An arginine on a loop of the target, a YopX family protein from Paenibacillus polymyxa, lay beside a patch of aromatic and aliphatic side chains at the site where a nanobody was placed. All structures and binding effects described here were computed, not measured.

Target: MRELKYKFWDREEKRMIGPNLDSERYYIGSYNGLALFDTEREDEDGYTYQMDVEFLQYTGLKDRNGKEAYHKDIVDYEGFLYVIEWDEKNTGFYLAYIRDLHNPESEEHLKGSCITLSTIKSHILEPGKLLLGEDTP

Starting nanobody: EVQLLESGGGLVQPGGSLRLSCAASGRTISTGLTAWFRQAPGKERELVSEIYFNGNTKYADSVKGRFTISRDNSKNTLYLQMNSLKPEDTAVYYCNALDLEGGPFREYWGQGTLVTVSS

A model of the two together, with the target as the first chain:
């Protein structure tokens, strides 16, 4: 059974959350799509606070060091940088060459299976210390 | 703010050589992904060559073996040595830098320098 895992980019606090959520506090709900709720907060109408997050799906693949690869991770494949993107047309993850992110037809893009031969360097939402080769938590 | 200033363009005969320079303000050359693009009249802008912070390079097939990208980090300057020039190389050449260090990626362009290859 393929694991369904997510990281969450919190747009308010500008930080990555998960994939291991505190289940006593956070709840994933299904209301016209997926949403993340913080049970310790309420909105102005008294409902459980719906967090302003971007869901970032686990690809189901690990990089060459066994690190789980997520949508929008930046990876190094053979000395060049790619972003893990979703191919809407073929319904799968692929490696988008970092200079051609806006061009889904680029010949520089690689198939998603290349994730397993790559090294996760950073994430496009938290590029951080990309040039130092450090992973961010 | 990063500024990129190209120089070295001009008129040259087929088979000739030119060396383009791109002086950058700031530290973009040593910490990012820098490149030369070109745009011929009536055509889309295309990647000519790029050099990564780690020194890895890429070249368009049409220029491979004739053009050489390089940089001098102490002068914060990107170069393109163009040899065996052909009329097809006539274009405005642009310096480009992709800053990978801060937040969302930032892309910077120079104003371009014209290269004309004509007899």
């Amino acid at each position: 059974m393929r694991e369904l895992k997510y990281k969450f980019w919190d747009r308010e606090e500008k930080r990555m959350i998960g994939p291991n959520l505190d289940s006593e506090r956070y709840y994933i709900g299904s209301y016209n799509g997926l949403a993340l709720f913080d049970t310790e907060r309420e909105d102005e109408d008294g409902y459980t606070y719906q967090m302003d997050v971007e869901f970032l799906q686990y690809t189901g693949l690990k990089d060459r060091n066994g690190k789980e690869a997520y949508h929008k991770d930046i990876v190094d494949y053979e000395g060049f940088l790619y972003v893990i993107e979703w191919d809407e047309k073929n319904t799968g993850f692929y490696l988008a060459y970092i200079r051609d992110l806006h061009n889904p037809e680029s010949e520089e893009h690689l198939k998603g299976s290349c994730i397993t031969l790559s090294t996760i360097k950073s994430h496009i939402l938290e590029p951080g210390k990309l040039l130092l080769g450090e992973d961010t938590p | 703010e990063v500024q990129l200033l190209e120089s070295g363009g001009g008129l040259v005969q087929p088979g000739g050589s030119l060396r383009l320079s791109c002086a950058a303000s700031g530290r973009t050359i040593s910490t990012g992904l820098t490149a030369w693009f070109r745009q011929a009249p009536g055509k889309e802008r295309e990647l000519v060559s790029e050099i990564y912070f780690n020194g890895n390079t890429k070249y368009a097939d049409s220029v491979k073996g004739r053009f050489t990208i390089s940089r001098d980090n102490s002068k914060n300057t990107l170069y393109l040595q163009m040899n065996s020039l052909k009329p097809e190389d006539t274009a405005v050449y642009y310096c480009n830098a992709l800053d990978l260090e801060g937040g969302p990626f930032r892309e910077y362009w120079g104003q371009g320098t014209l290269v004309t290859v004509s007899s």

Numbering runs sequentially along each chain rather than by an antibody scheme. Mutated residues are the binder's, and the partners they contact are the target's. Initially, the target arginine, R99, met binder L33, F37, E50 and N96. Each trial modified the best design so far, the parent, at several positions, so no mutation was tested alone.

Consider trial 1, with E50N and N56L in CDR2 and F105D in CDR3, which greatly worsened predicted binding. No reliable complex emerged. E50 had formed a salt bridge with R99, N56 had hydrogen-bonded to the G79 backbone, and F105 had rested against I74, I98 and I124, a greasy surface probably unsuited to aspartate.

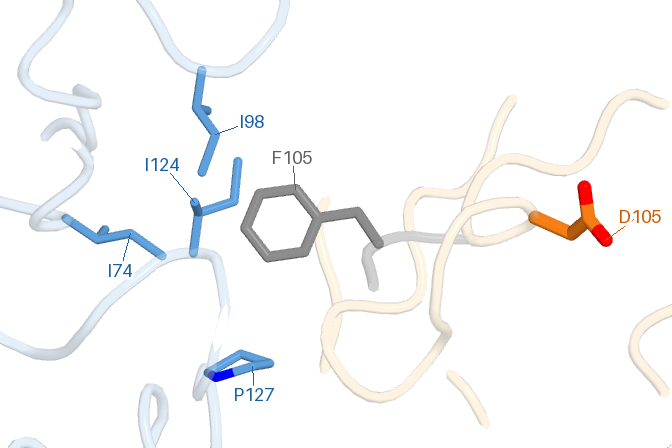
F105D near target I74, I98 and I124, with the old side chain gray, the new one orange and target residues blue. Each close-up shows one of several predicted models, with close polar atoms joined by dashes; some don't hold up in repeat predictions, and the text doesn't count them.

In trial 2, the predicted outcome of Y52N, N56G and F105L was a large improvement. The binder shifted. In CDR2, Y52 had hydrogen-bonded to Y97 and the L81 backbone, whereas N52 bonded to the G79 backbone, as N56 had. G56 only grazed F80, and L105 lay against I74 and L131. Smaller side chains may have allowed closer seating, as binder L33 reached L81 and framework L47 reached Y97. This design became the parent.

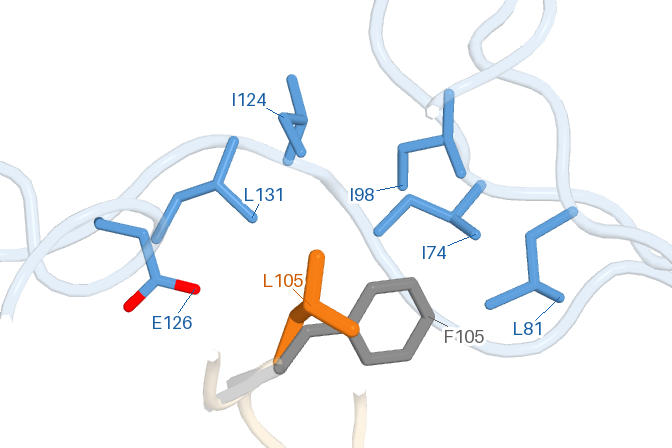
F105L with target I74, I98, I124 and L131.

Introduced in trial 3, L33Q, N52Y and P104E produced a large predicted loss. In CDR1, Q33 gave up leucine's packing against F80 and L81 and its backbone bond to R99. Y52 touched more residues but lacked the G79 hydrogen bond. A new salt bridge from E104 to K129 apparently could not compensate.

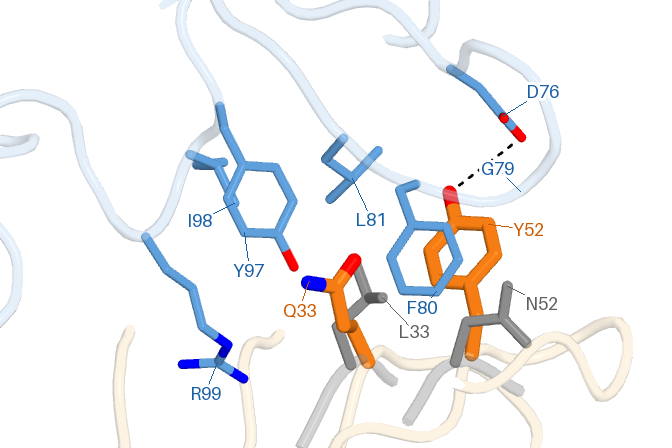
N52Y and L33Q with target G79, F80, L81 and R99.

The CDR3 mutations of trial 4, A97W, L98D and E107Y, were expected to weaken binding sharply. The complex could not be modelled with confidence. L98 had leaned on R99 and binder E107 on L132, while A97 had no lasting contact and may have lacked room for tryptophan.

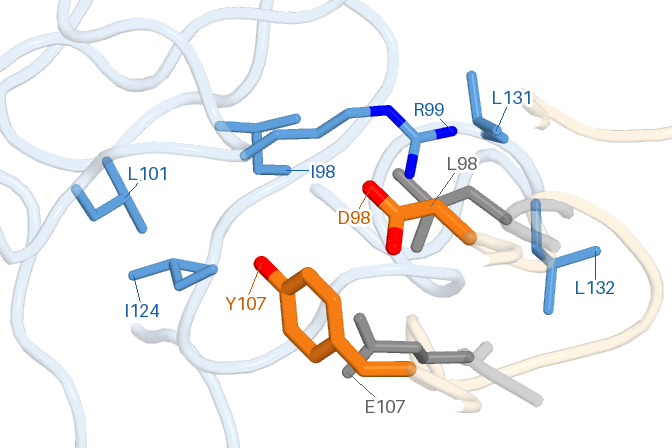
E107Y and L98D near target R99 and L132.

Predicted affinity after K58R, P104N and R106Y in trial 5 decreased steeply. In CDR2, R58 kept lysine's salt bridge to E108 and added a hydrogen bond to Y82, while positions 104 and 106 remained peripheral. However, binder L47 left Y97 and E50 stopped packing against R99, suggesting a disturbed interface centre.

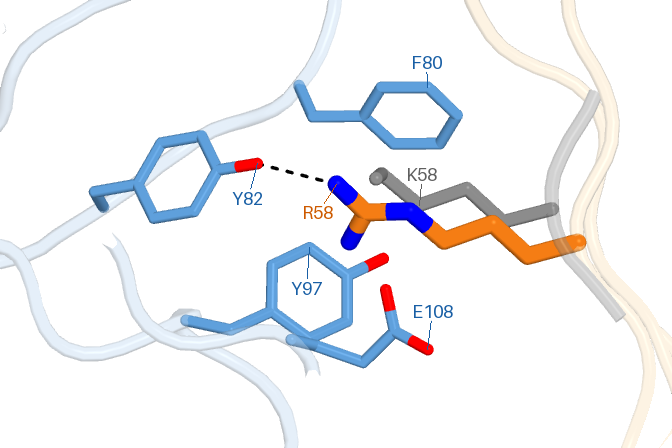
K58R with target F80, Y82, Y97 and E108.

Trial 6 combined T34L in CDR1 with P104I and R106Y in CDR3, which improved predicted binding. The contacts did not explain this: L34 and Y106 had no persistent partner, and I104, like the proline, only brushed the target near S122. The design was carried forward as the parent.

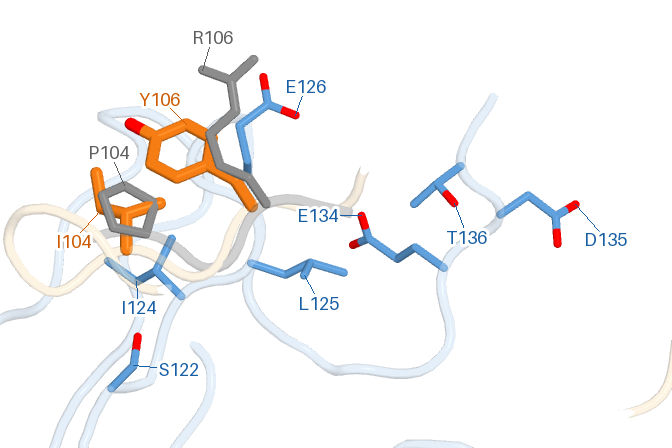
P104I and R106Y near target S122, I124 and L125.

For G56E, L98M and L105H in trial 7, the computed outcome was a large loss. M98 added contact with I98 and E56 remained marginal, but H105 lost leucine's hold on I98, and binder L33 left F80. The more polar histidine probably suited the aliphatic surface poorly.

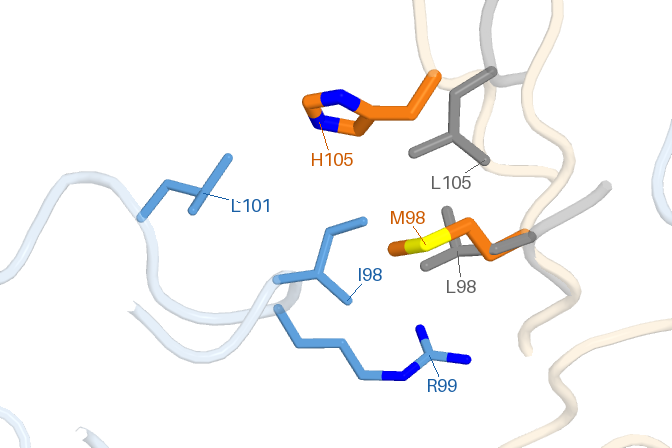
L105H and L98M with target I98 and R99.

In trial 8, N96W, L100F and G103R in CDR3 produced a large drop in modelled binding. W96 lay against R99 without asparagine's hydrogen bond, F100 lost contact with K121, and R103 retained the backbone bond to S122. The added bulk may have displaced the binder, whose L33 and L47 lost packing contacts.

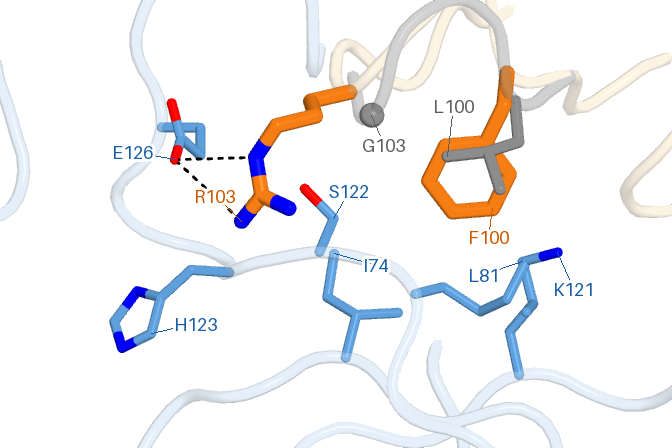
G103R and L100F with target K121 and S122.

L33F, K58F and L105F, in trial 9, were predicted to weaken binding greatly. No dependable pose was found. Phenylalanine could not replace the salt bridge from K58 to E108, and rings may have fitted poorly where L33 had met F80 and L81 and L105 had met I98.

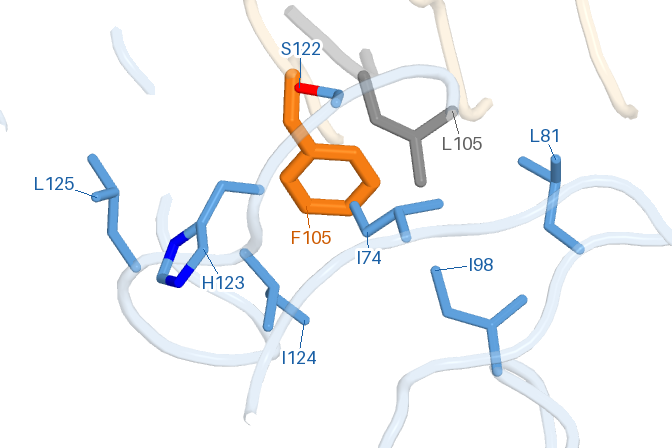
L105F near target I74, I98 and I124.

Following E50D, K58R and I104L in trial 10, computed affinity fell sharply. D50 and R58 preserved their salt bridges, and L104 stayed peripheral. The binder moved and its E107 lost a salt bridge to R99, but the contacts gave little other explanation for so large an effect.

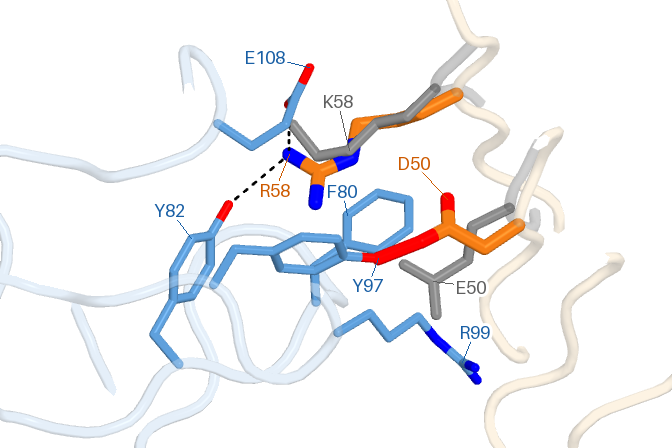
K58R and E50D with target Y97, R99 and E108.

Trial 11 brought A35Q, N52V and L105Q, which made predicted binding much worse. The binder had no well-defined position. In the parent, A35 in CDR1 had just reached R99, N52 had adjoined G79 and F80, and L105 had met I98. Glutamine at 105 again put a polar group at a nonpolar contact.

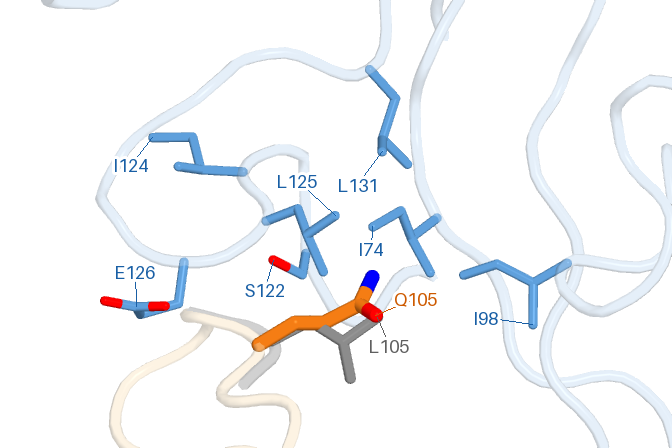
L105Q near target I74, I98 and I124.

The predicted result of N52S, L98K and I104S in trial 12 was a large loss. S52 retained contact with G79 and F80, and S104 hardly met the target. K98 placed a positive charge beside R99, where leucine had been neutral, making repulsion a plausible contributor.

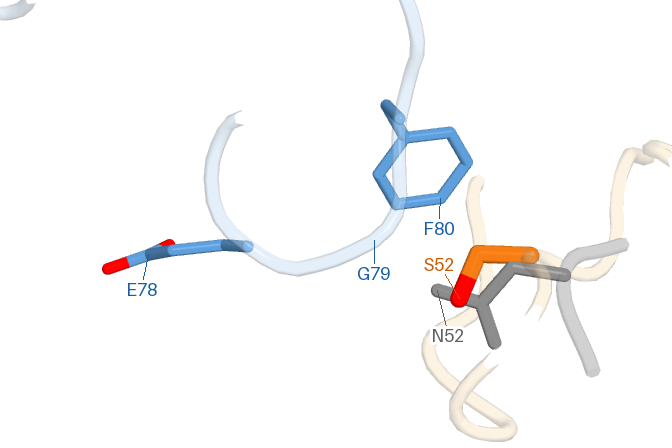
N52S with target E78, G79 and F80.

Introduced in trial 13, N52Y, L100R and L105I caused a steep decline in predicted binding. No trustworthy complex was obtained. L100 had rested on K121 and S122, where arginine risked repulsion from the lysine. Tyrosine may have crowded G79 and F80, and isoleucine altered the shape facing I98.

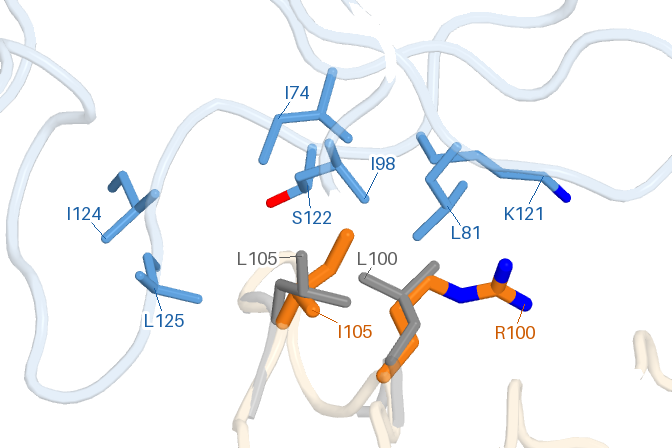
L100R and L105I near target I98, K121 and S122.

In trial 14, L33N in CDR1 with F53Y and N54L in CDR2 was expected to improve binding. As the binder shifted, N33 traded packing against F80 and L81 for backbone-mediated hydrogen bonds, one to the G79 main chain and one from its own to R99. Positions 53 and 54, previously without stable contacts, both met G79, and Y53 hydrogen-bonded to D76. The exposed backbone around this glycine seemed to suit short polar partners. This became the parent.

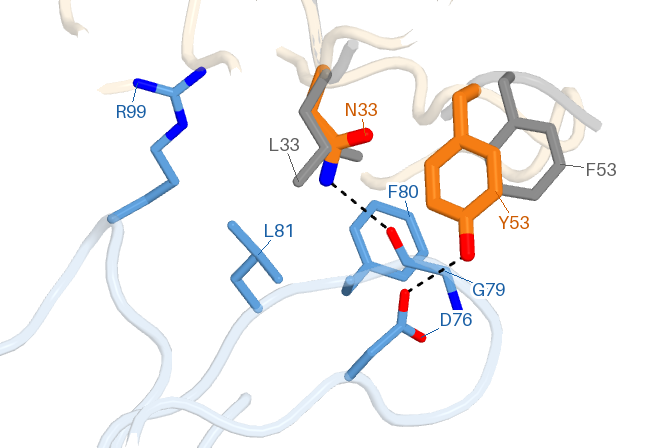
L33N and F53Y with target D76, G79 and R99.

Predicted affinity following A35Q, E50T and Y106I in trial 15 decreased. Q35 and I106 made only glancing contacts, like their predecessors. Short, neutral T50 still touched F80 but lost the R99 salt bridge and Y97 hydrogen bond, a likely cost.

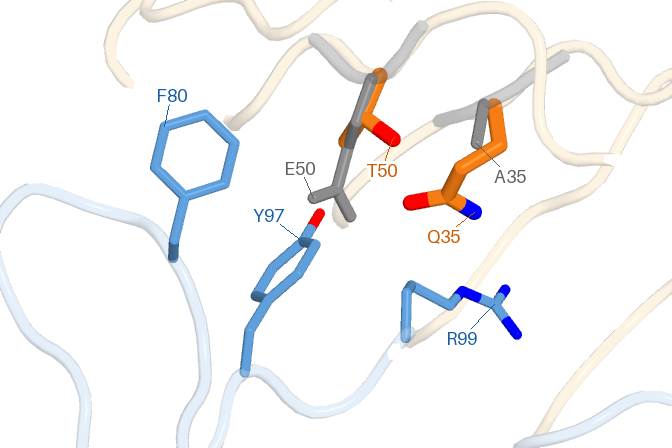
E50T and A35Q with target F80, Y97 and R99.

Consider trial 16, in which E50Q, N52Y and L98Y greatly worsened modelled binding. The pose was left unresolved. Glutamine removed the charge facing R99, while tyrosines replaced N52, by then hydrogen-bonded to the E78 backbone, and L98, which had lain against I98 and R99.

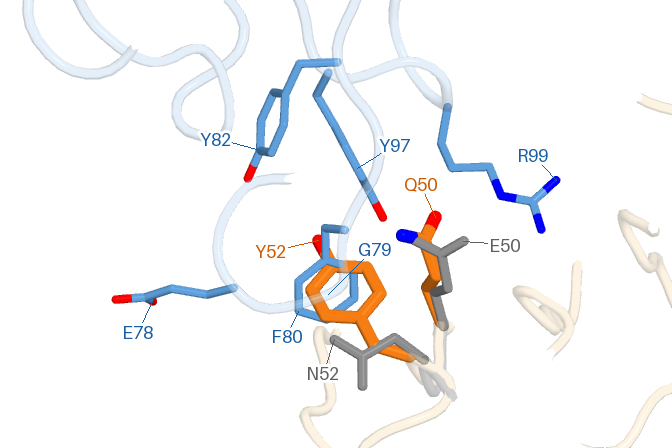
N52Y and E50Q near target E78, Y97 and R99.

The computed outcome of N52R, K58L and G103M in trial 17 was a large loss. No pose was convincing. The mutations removed the asparagine bonded to E78, the charge paired with E108, and the flexible glycine whose backbone had bonded to S122.

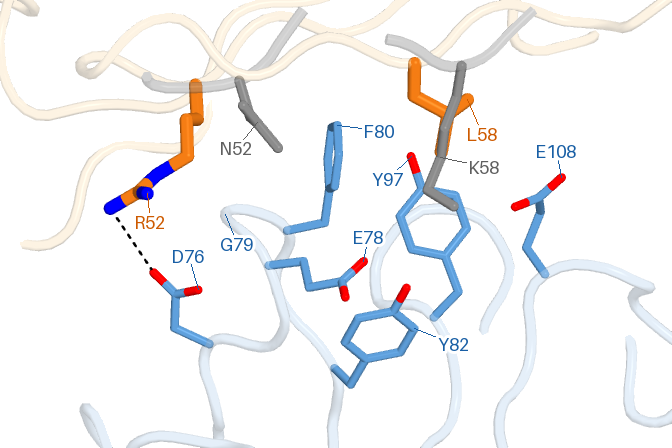
K58L and N52R near target E78, F80 and E108.

In trial 18, N96Y, L98D and L100D produced a loss in predicted binding. Y96 kept a hydrogen bond to R99, D98 exchanged leucine's packing for a salt bridge with it, and D100 still touched K121. The binder shifted, however, losing the backbone bonds from its N33 to R99 and its G103 to S122, which perhaps outweighed the new charge pair.

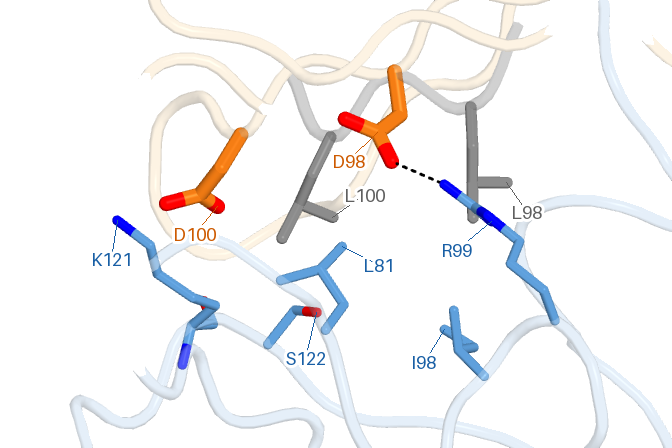
L100D and L98D with target I98, R99 and K121.

The trial 14 design was best overall, with a confidently modelled interface and far better predicted binding than the start. It carried Y52N, N56G and F105L; T34L, P104I and R106Y; and L33N, F53Y and N54L.

Final nanobody: EVQLLESGGGLVQPGGSLRLSCAASGRTISTGNLAWFRQAPGKERELVSEINYLGGTKYADSVKGRFTISRDNSKNTLYLQMNSLKPEDTAVYYCNALDLEGGILYEYWGQGTLVTVSS

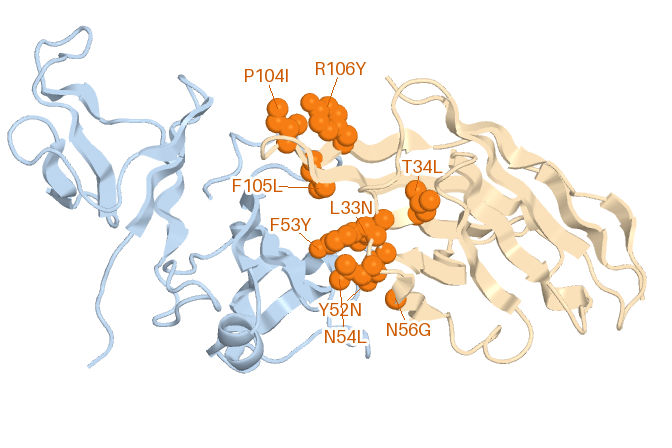
The final complex, with the target pale blue, the binder pale orange and side chains differing from the start as orange spheres.

The predictions favored surrounding target R99 with binder E50 for charge, N96 and the N33 backbone for hydrogen bonds, and F37, L47 and L98 for packing. Target F80 and Y97 were covered by binder E50 and K58, the lysine also pairing with E108. Along target D76 to G79, the preferred binder offered short amides at 33 and 52, a tyrosine hydroxyl at 53 and leucine at 54. In CDR3, it kept leucines at 100 and 105, against K121 and I74, and glycine at 103, beside S122.

Although no mutation was isolated, the predictions argued against positive charges near target R99 or K121, bulky residues at binder position 52, polar ones at 105, and even conservative replacements of binder E50 or K58. Added salt bridges did not rescue designs that lost their existing packing and backbone hydrogen bonds.